User: How can a minibinder cover a site where oily and aromatic side chains lie among exposed backbone and charged residues? The target is a PadR family transcriptional regulator from Thermoprotei.

Target sequence: MRRTWLRGGGLLGIAVLKELEKGPVHGYALMSRFEEVYGFRPSPGAIYPILKKLTEMGLVSVEERAEGGRGVKVYSLTDKGRRFLSERRKAVEKLEKFAARMKLAKEYGFTRLAAGLFWLFKNIDEIPPEKLEELSRDVKALCERIEKLRWVG

Starting binder: MTVEEFLIMLFQSVFFAFPFVAFLISNDDDDDDDDDDREEQRRMLIRFLAEEIRYNADNLRRFLERQRRRQ

A model of the two together, with the target as the first chain:
Amino acid sequence: MRRTWLRGGGLLGIAVLKELEKGPVHGYALMSRFEEVYGFRPSPGAIYPILKKLTEMGLVSVEERAEGGRGVKVYSLTDKGRRFLSERRKAVEKLEKFAARMKLAKEYGFTRLAAGLFWLFKNIDEIPPEKLEELSRDVKALCERIEKLRWVG
Amino acid sequence: MTVEEFLIMLFQSVFFAFPFVAFLISNDDDDDDDDDDREEQRRMLIRFLAEEIRYNADNLRRFLERQRRRQ
Repeated sequence: MRRTWLRGGGLLGIAVLKELEKGPVHGYALMSRFEEVYGFRPSPGAIYPILKKLTEMGLVSVEERAEGGRGVKVYSLTDKGRRFLSERRKAVEKLEKFAARMKLAKEYGFTRLAAGLFWLFKNIDEIPPEKLEELSRDVKALCERIEKLRWVG
Repeated sequence: MTVEEFLIMLFQSVFFAFPFVAFLISNDDDDDDDDDDREEQRRMLIRFLAEEIRYNADNLRRFLERQRRRQ
């Protein structure tokens, strides 16, 4: 049997509803909130169809506002949406587990390390070899420590 | 901005979408969920990831077209 929440985008729909529970927001700000929680910004082509389905189901309401001379859509969680969300504790808990993982990764510097590695790759031919050798020793030591965690727990 | 810089930026923007989708697909702690519902959810998440990739590929295409027009 297909459940109603699958029609609203399943876990992705639940993720959107969770962010709207924090307060009304336009779609661009919703994408930023998603990024803060889950580590990446969803594309408009992914997020707006979900918002449309949730609105059609009465779980989200939309209001057009003129802000700064532009028309923008502000999305809000309805009372039906709050009840819908409260009935899906397993889905909410699964999303919260991933969010907690991302929070720890950010807190312990692993997301900062990832950004640093992209910068290193982009600029590696401009770094003096002596500095690359120094950095390489630290990187190899870190890799060894991580590998030990994988095998010992 | 160079093509290399643009490509790295695009990769970074979707990097965590992959573990997000993988995590959401991988684990149902309870066998109460219908097998049909799990399969449909998996398809939705894969389509979501495909859309993220497609969106960024389209951005790359537009970037390259802009670069050629400036030449």

Model: It has to bury greasy surface while giving polar groups a partner or access to water. This binder meets the site with two helices joined by an acidic loop. All structures and outcomes here are computed rather than measured, so real binding may differ.

User: What does the binder mutation pair E4->D/S13->Q do?

Model: E4 only grazes target K122, and S13 grazes target F40 and R41. The mutant is predicted to bind more tightly and becomes the baseline. D4 takes over a salt bridge to target K122 from binder E5, while Q13 hydrogen-bonds to target E35 and the R41 backbone. Better polar pairing probably helps, though either mutation could be responsible.

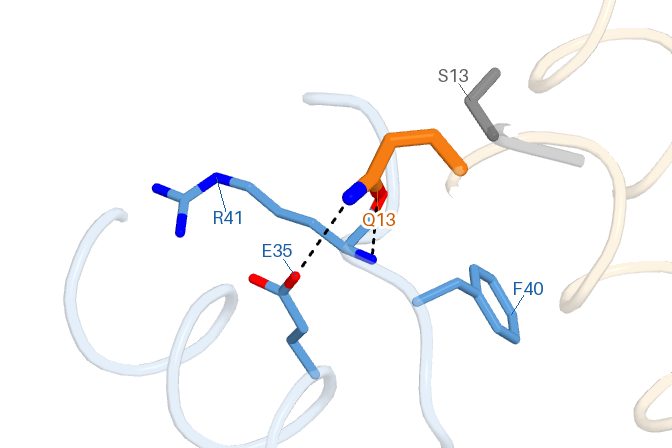
S13->Q is shown with the old side chain gray, the new one orange, and target E35, F40 and R41 blue. Each close-up shows one of several predicted models, with close polar atoms joined by dashes; the description keeps to bonds found in a majority of the models.

User: How about I8->T/M44->Q?

Model: I8 rests against target F118 and W119, and M44 against target L6 and G9. Predicted affinity hardly moves, so the baseline stays. T8 hydrogen-bonds to target K122, and Q44 to the target's L6 backbone. The new bonds may just offset lost hydrophobic contact.

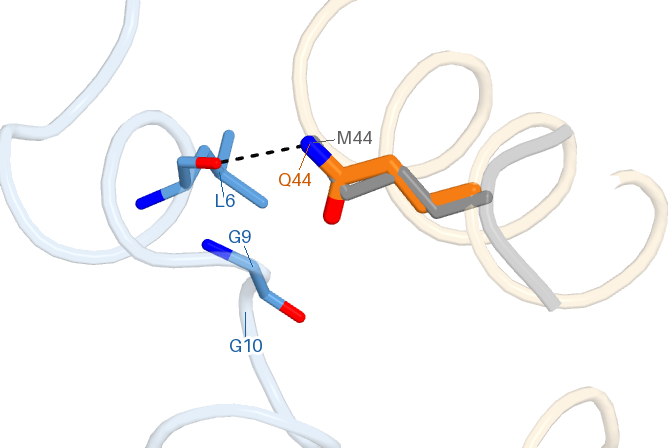
M44->Q appears beside target L6, G9 and G10.

User: And F16->M/L45->N?

Model: F16 touches target M102 and T111, while L45 meets target L12. Predicted affinity falls sharply, and the pair is dropped. M16 keeps its predecessor's partners, but N45 scarcely reaches target L12. A polar amide in an oily spot is the likelier cause, although this step doesn't isolate it.

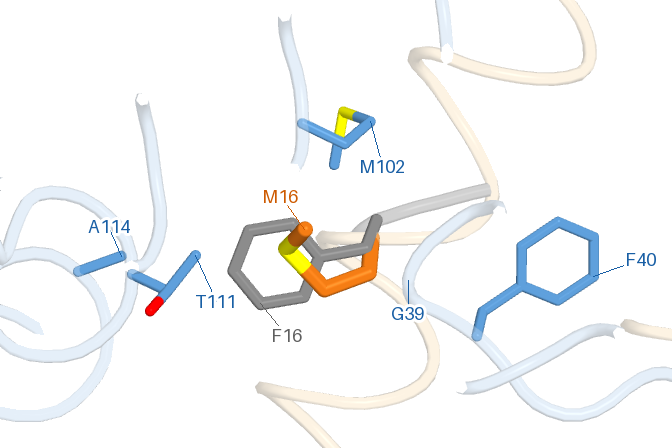
F16->M is drawn with target G39, F40, M102 and T111.

User: What happens with P19->L/M44->Q?

Model: P19, in the first helix, skims target F98, and M44 still lies against target L6 and G9. The modelled interaction gets stronger, and both mutations join the baseline. L19 settles onto target F98, and Q44 hydrogen-bonds to the target backbone at L6 and G10. Replacing proline may steady the helix as well as add contact, while glutamine suits exposed backbone. Their shares can't be separated.

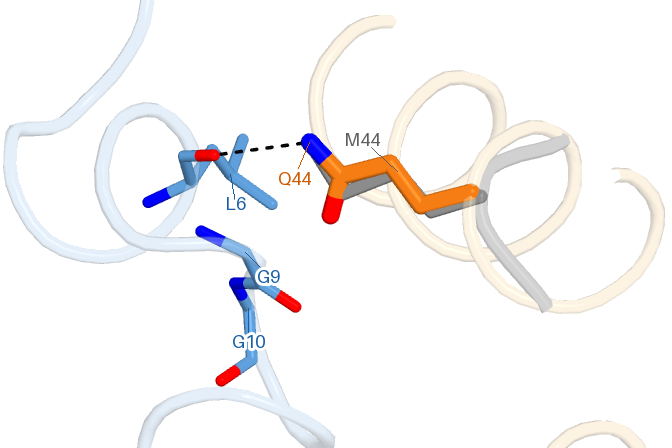
M44->Q is shown near target L6, G9 and G10.

User: What about L19->Q/F20->Q?

Model: L19 touches target F98, and F20 nestles among target L12, F34, Y38, F40, L95 and F98. The predicted effect is strongly negative, so neither is kept. The binder can no longer be placed reliably, leaving its contacts unknown. Amides probably substitute poorly for nonpolar groups in this pocket.

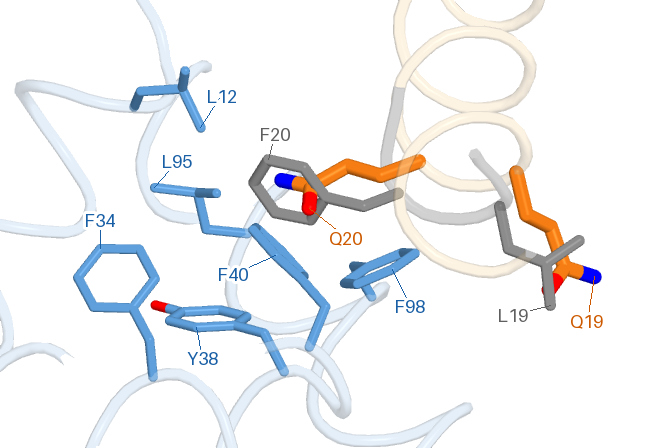
L19->Q/F20->Q appears with target L12, F34, Y38, F40, L95 and F98.

User: How does L7->S/Q12->L fare?

Model: L7 leans on target F118 and K122, and Q12 hydrogen-bonds to the target's T111 backbone. Predicted affinity is about level, and the baseline holds. S7 makes little contact, while binder L12 meets target A114 and A115. Packing gained may balance the interactions lost.

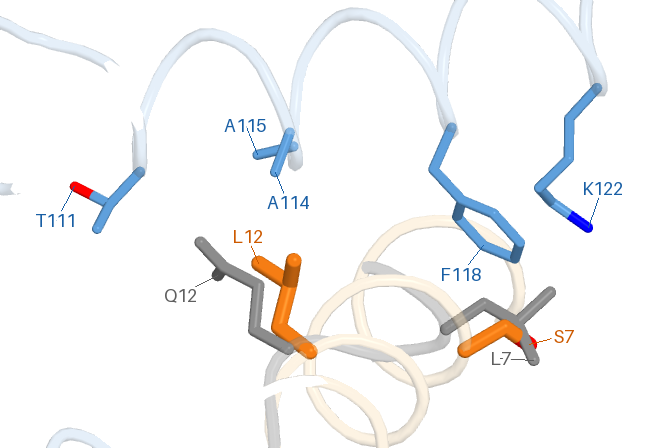
L7->S/Q12->L is drawn beside target T111, A114, A115, F118 and K122.

User: And F15->L/F16->N?

Model: F15 brushes target A114, whereas F16 contacts target F40, M102 and T111. The predicted effect is neutral, and neither is adopted. L15 remains peripheral. N16 still touches target F40 and M102 and hydrogen-bonds to the G39 backbone, which may compensate for the missing ring.

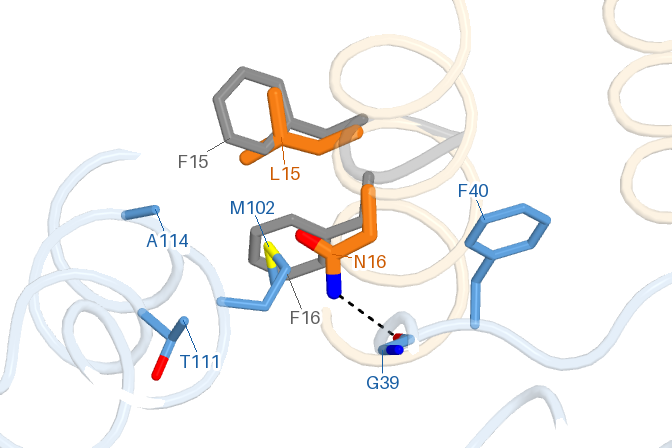
F15->L/F16->N appears with target G39, F40, M102, T111 and A114.

User: What comes of F20->T/F48->W?

Model: F20 occupies the aromatic pocket, and F48, on the second helix, covers target L12, F40, P42 and A46. This variant is predicted to bind far more weakly and is set aside. T20 reaches only target F40 and F98, and W48 loses target P42. An underfilled pocket is a plausible cause, though tryptophan's bulk may contribute.

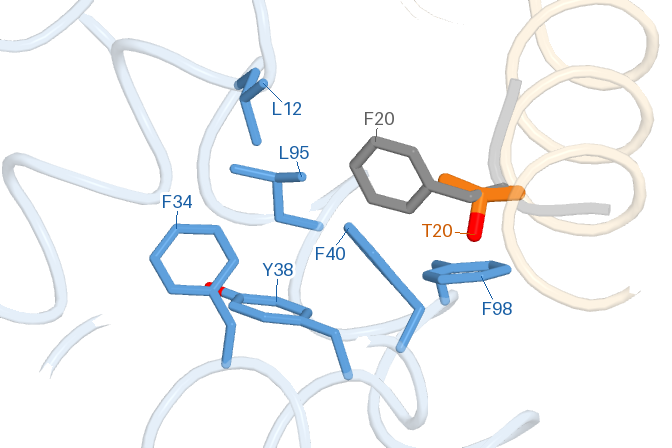
F20->T is shown among target L12, F34, Y38, F40, L95 and F98.

User: Suppose the step is T2->S/F16->N?

Model: T2 has no lasting contact, and F16 lies against target F40, M102 and T111. The modelled interaction is essentially unchanged, so the baseline stands. S2 also finds no partner, and N16 again bonds to the target's G39 backbone. Binder position 16 apparently needn't be aromatic.

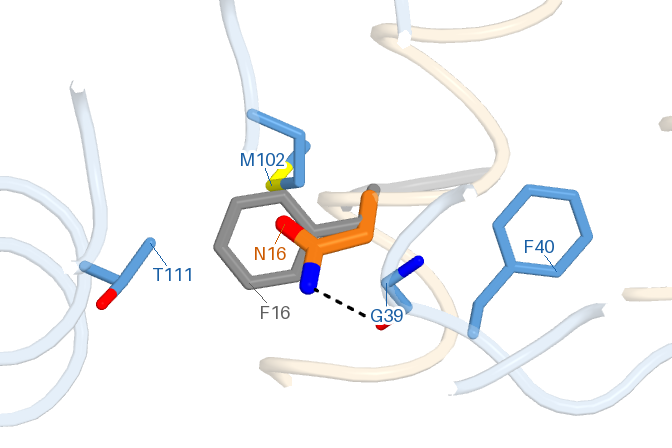
F16->N is drawn with target G39, F40, M102 and T111.

User: What does Q12->L/Q41->E do?

Model: Q12 bonds to the target's T111 backbone. Q41 touches target W5 and L11 and hydrogen-bonds to the latter's backbone. Predicted affinity stays similar, and neither mutation carries forward. Both bonds vanish, but binder L12 meets target A114 and A115, and E41 keeps its neighbors. These bonds seem dispensable.

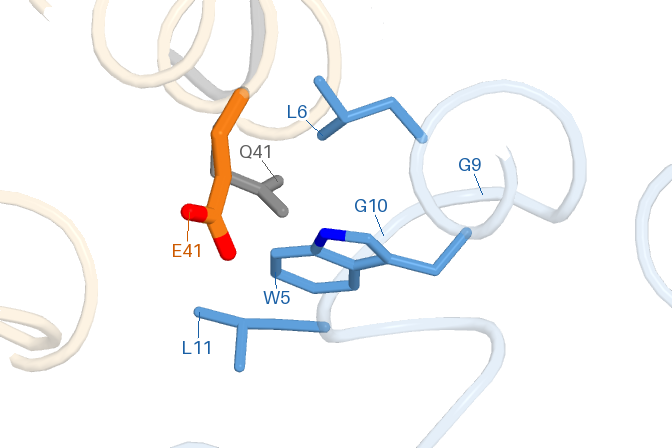
Q41->E appears beside target W5, L6, G9, G10 and L11.

User: How about L7->A/F16->Y?

Model: L7 contacts target F118 and K122, and F16 contacts target F40, M102 and T111. The predicted effect is negligible, leaving the baseline in place. A7 loses steady contact, while Y16 retains the ring's partners and adds target G39. Binder L7 probably contributes little, unless tyrosine masks its loss.

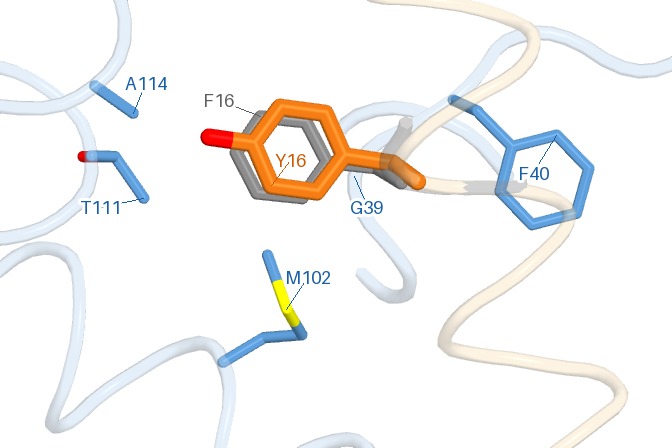
F16->Y is shown with target G39, F40, M102 and T111.

User: And D37->E/Q41->E?

Model: D37 forms a salt bridge with target R3 and touches L6, while Q41 engages target W5 and L11. Predicted affinity holds steady, and the baseline remains. E37 bridges to target R2 instead and hydrogen-bonds to target W5, while E41 again lacks the backbone bond. Trading one arginine for another may be an even exchange.

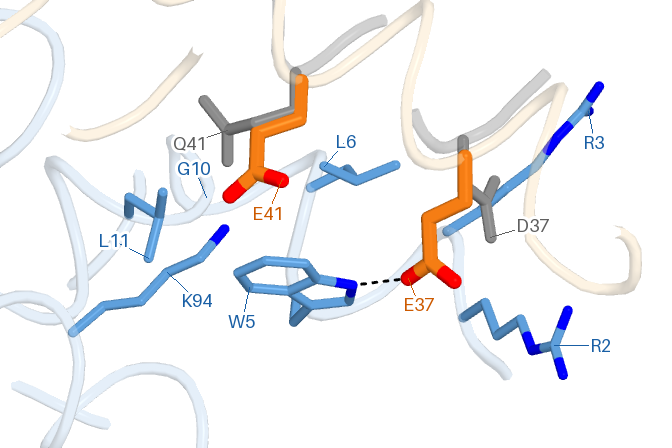
D37->E/Q41->E is drawn near target R2, R3, W5, L6 and L11.

User: What happens with F11->H/F48->Q?

Model: F11 rests on target F118, and F48 spans target L12, F40, P42 and A46. The modelled interaction gets weaker, so the pair is discarded. H11 still meets target F118, but Q48 retains only target L12, which binder F20 stops touching. Uncovering this nonpolar patch likely matters, though histidine could share the blame.

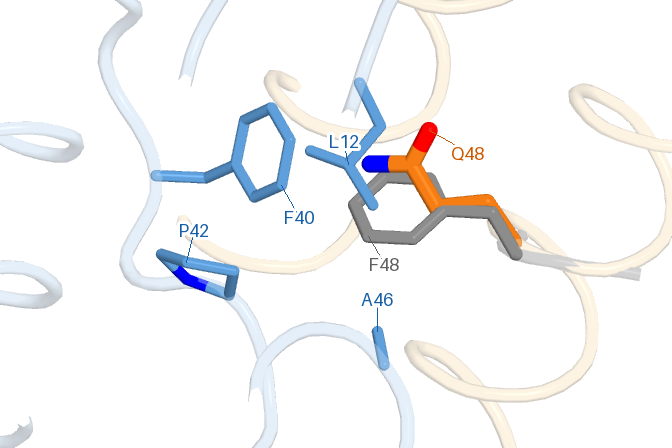
F48->Q appears with target L12, F40, P42 and A46.

User: How does D37->E/E52->A fare?

Model: D37 pairs with target R3, and E52 touches target P42 and hydrogen-bonds to S43. Predicted affinity is much the same, and the baseline is retained. E37 touches target R2 and L6 without a salt bridge, and A52 has no stable contact. The contacts don't explain why these losses cost so little.

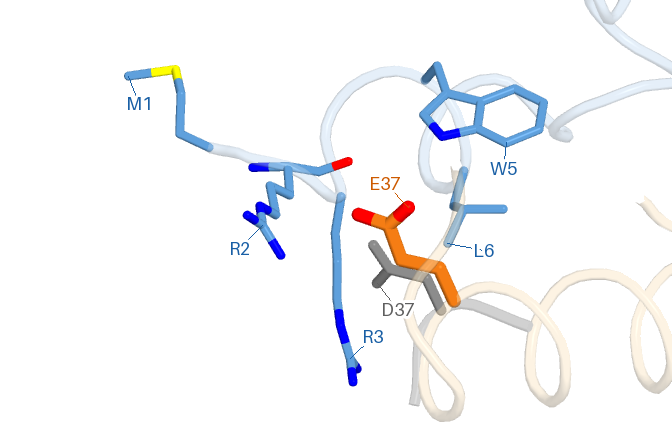
D37->E is shown beside target R2, R3, W5 and L6.

User: What about F11->M/D31->Y?

Model: F11 lies against target F118, and D31, in the loop, forms a salt bridge with target K90. The predicted effect is neutral, so neither is taken up. M11 preserves the contact, while Y31 finds no regular partner. That bridge may be too exposed to water to matter much.

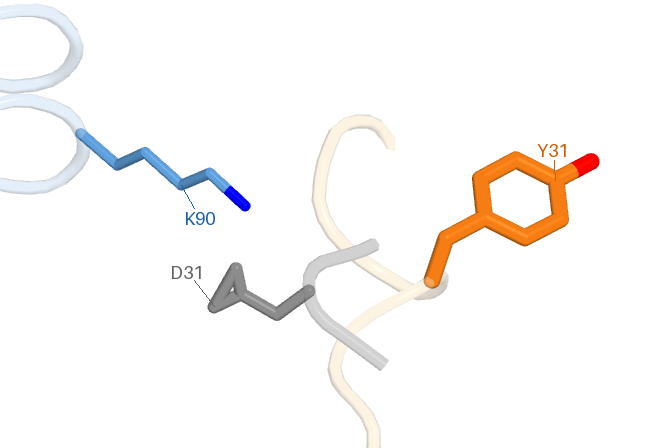
D31->Y is drawn with target K90.

User: And F16->Y/F20->E?

Model: F16 touches target F40, M102 and T111, and F20 fills the aromatic pocket. Predicted affinity falls steeply, and the pair is rejected. No dependable binding arrangement emerges. Since Y16 is tolerated in an earlier step, the likely problem is a charged glutamate facing a hydrophobic pocket.

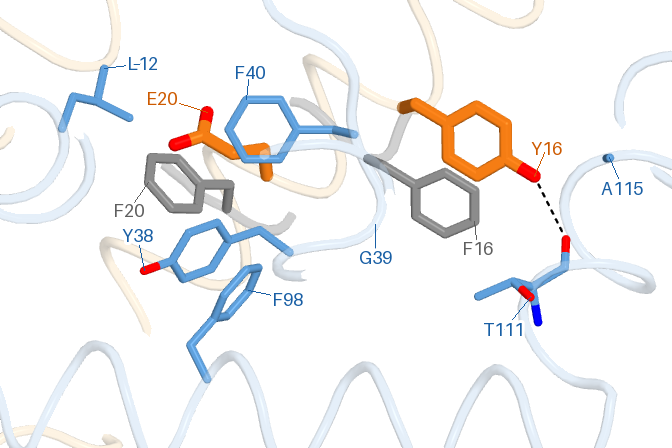
F16->Y/F20->E appears with target L12, Y38, G39, F40, F98 and T111.

User: What does L7->V/L24->F do?

Model: L7 meets target F118 and K122, and L24 sits against target L11, K94 and L95. The variant is predicted to bind more weakly and isn't kept. V7 retains target F118, and F24 adds target F98, but binder L19, F23 and L45 each lose contact with a partner. As smaller residues at position 7 are tolerated elsewhere, the bulkier F24 may be displacing its neighbors.

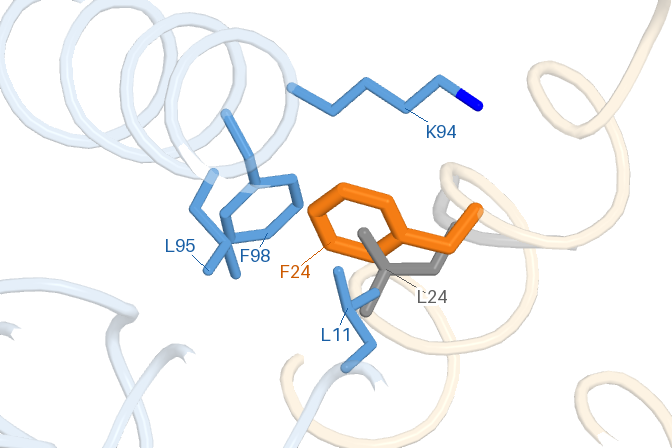
L24->F is shown near target L11, K94, L95 and F98.

User: Which design comes out best overall?

Model: It is the baseline carrying E4->D/S13->Q/P19->L/M44->Q, which is predicted to bind far more tightly than the start, with a confidently modelled interface.

Final binder: MTVDEFLIMLFQQVFFAFLFVAFLISNDDDDDDDDDDREEQRRQLIRFLAEEIRYNADNLRRFLERQRRRQ

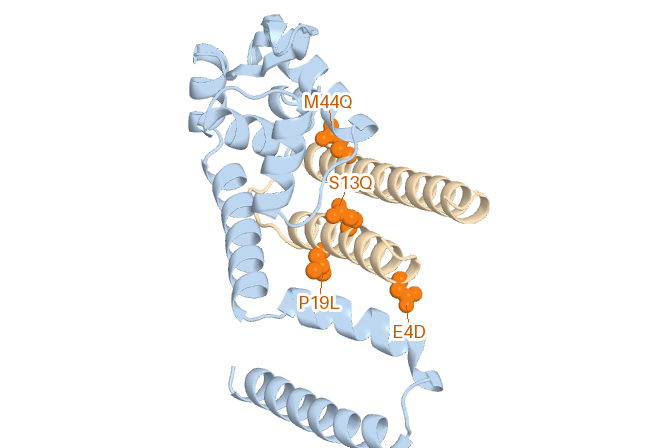
The whole complex shows the target in pale blue, the binder in pale orange, and side chains that differ from the start as orange spheres.

User: So what does this target want from a binder?

Model: The predictions favor a well-fitted hydrophobic core, although paired mutations make each position's role an inference. That means binder F20 in the pocket around target F34, Y38, F40 and F98, binder F48 over target L12, F40 and P42, and leucines at binder positions 19, 24 and 45.

Around that core, they favor polar groups that reach a partner: binder D4 at target K122, binder Q13 at target E35 and the R41 backbone, and binder Q44 at the target's L6 and G10 backbone. Binder positions 7, 12, 15, 16, 31, 37, 41 and 52 appear more forgiving.

The predictions argue against small, polar or charged residues at binder position 20, amides at 45 and 48, and extra bulk at 24.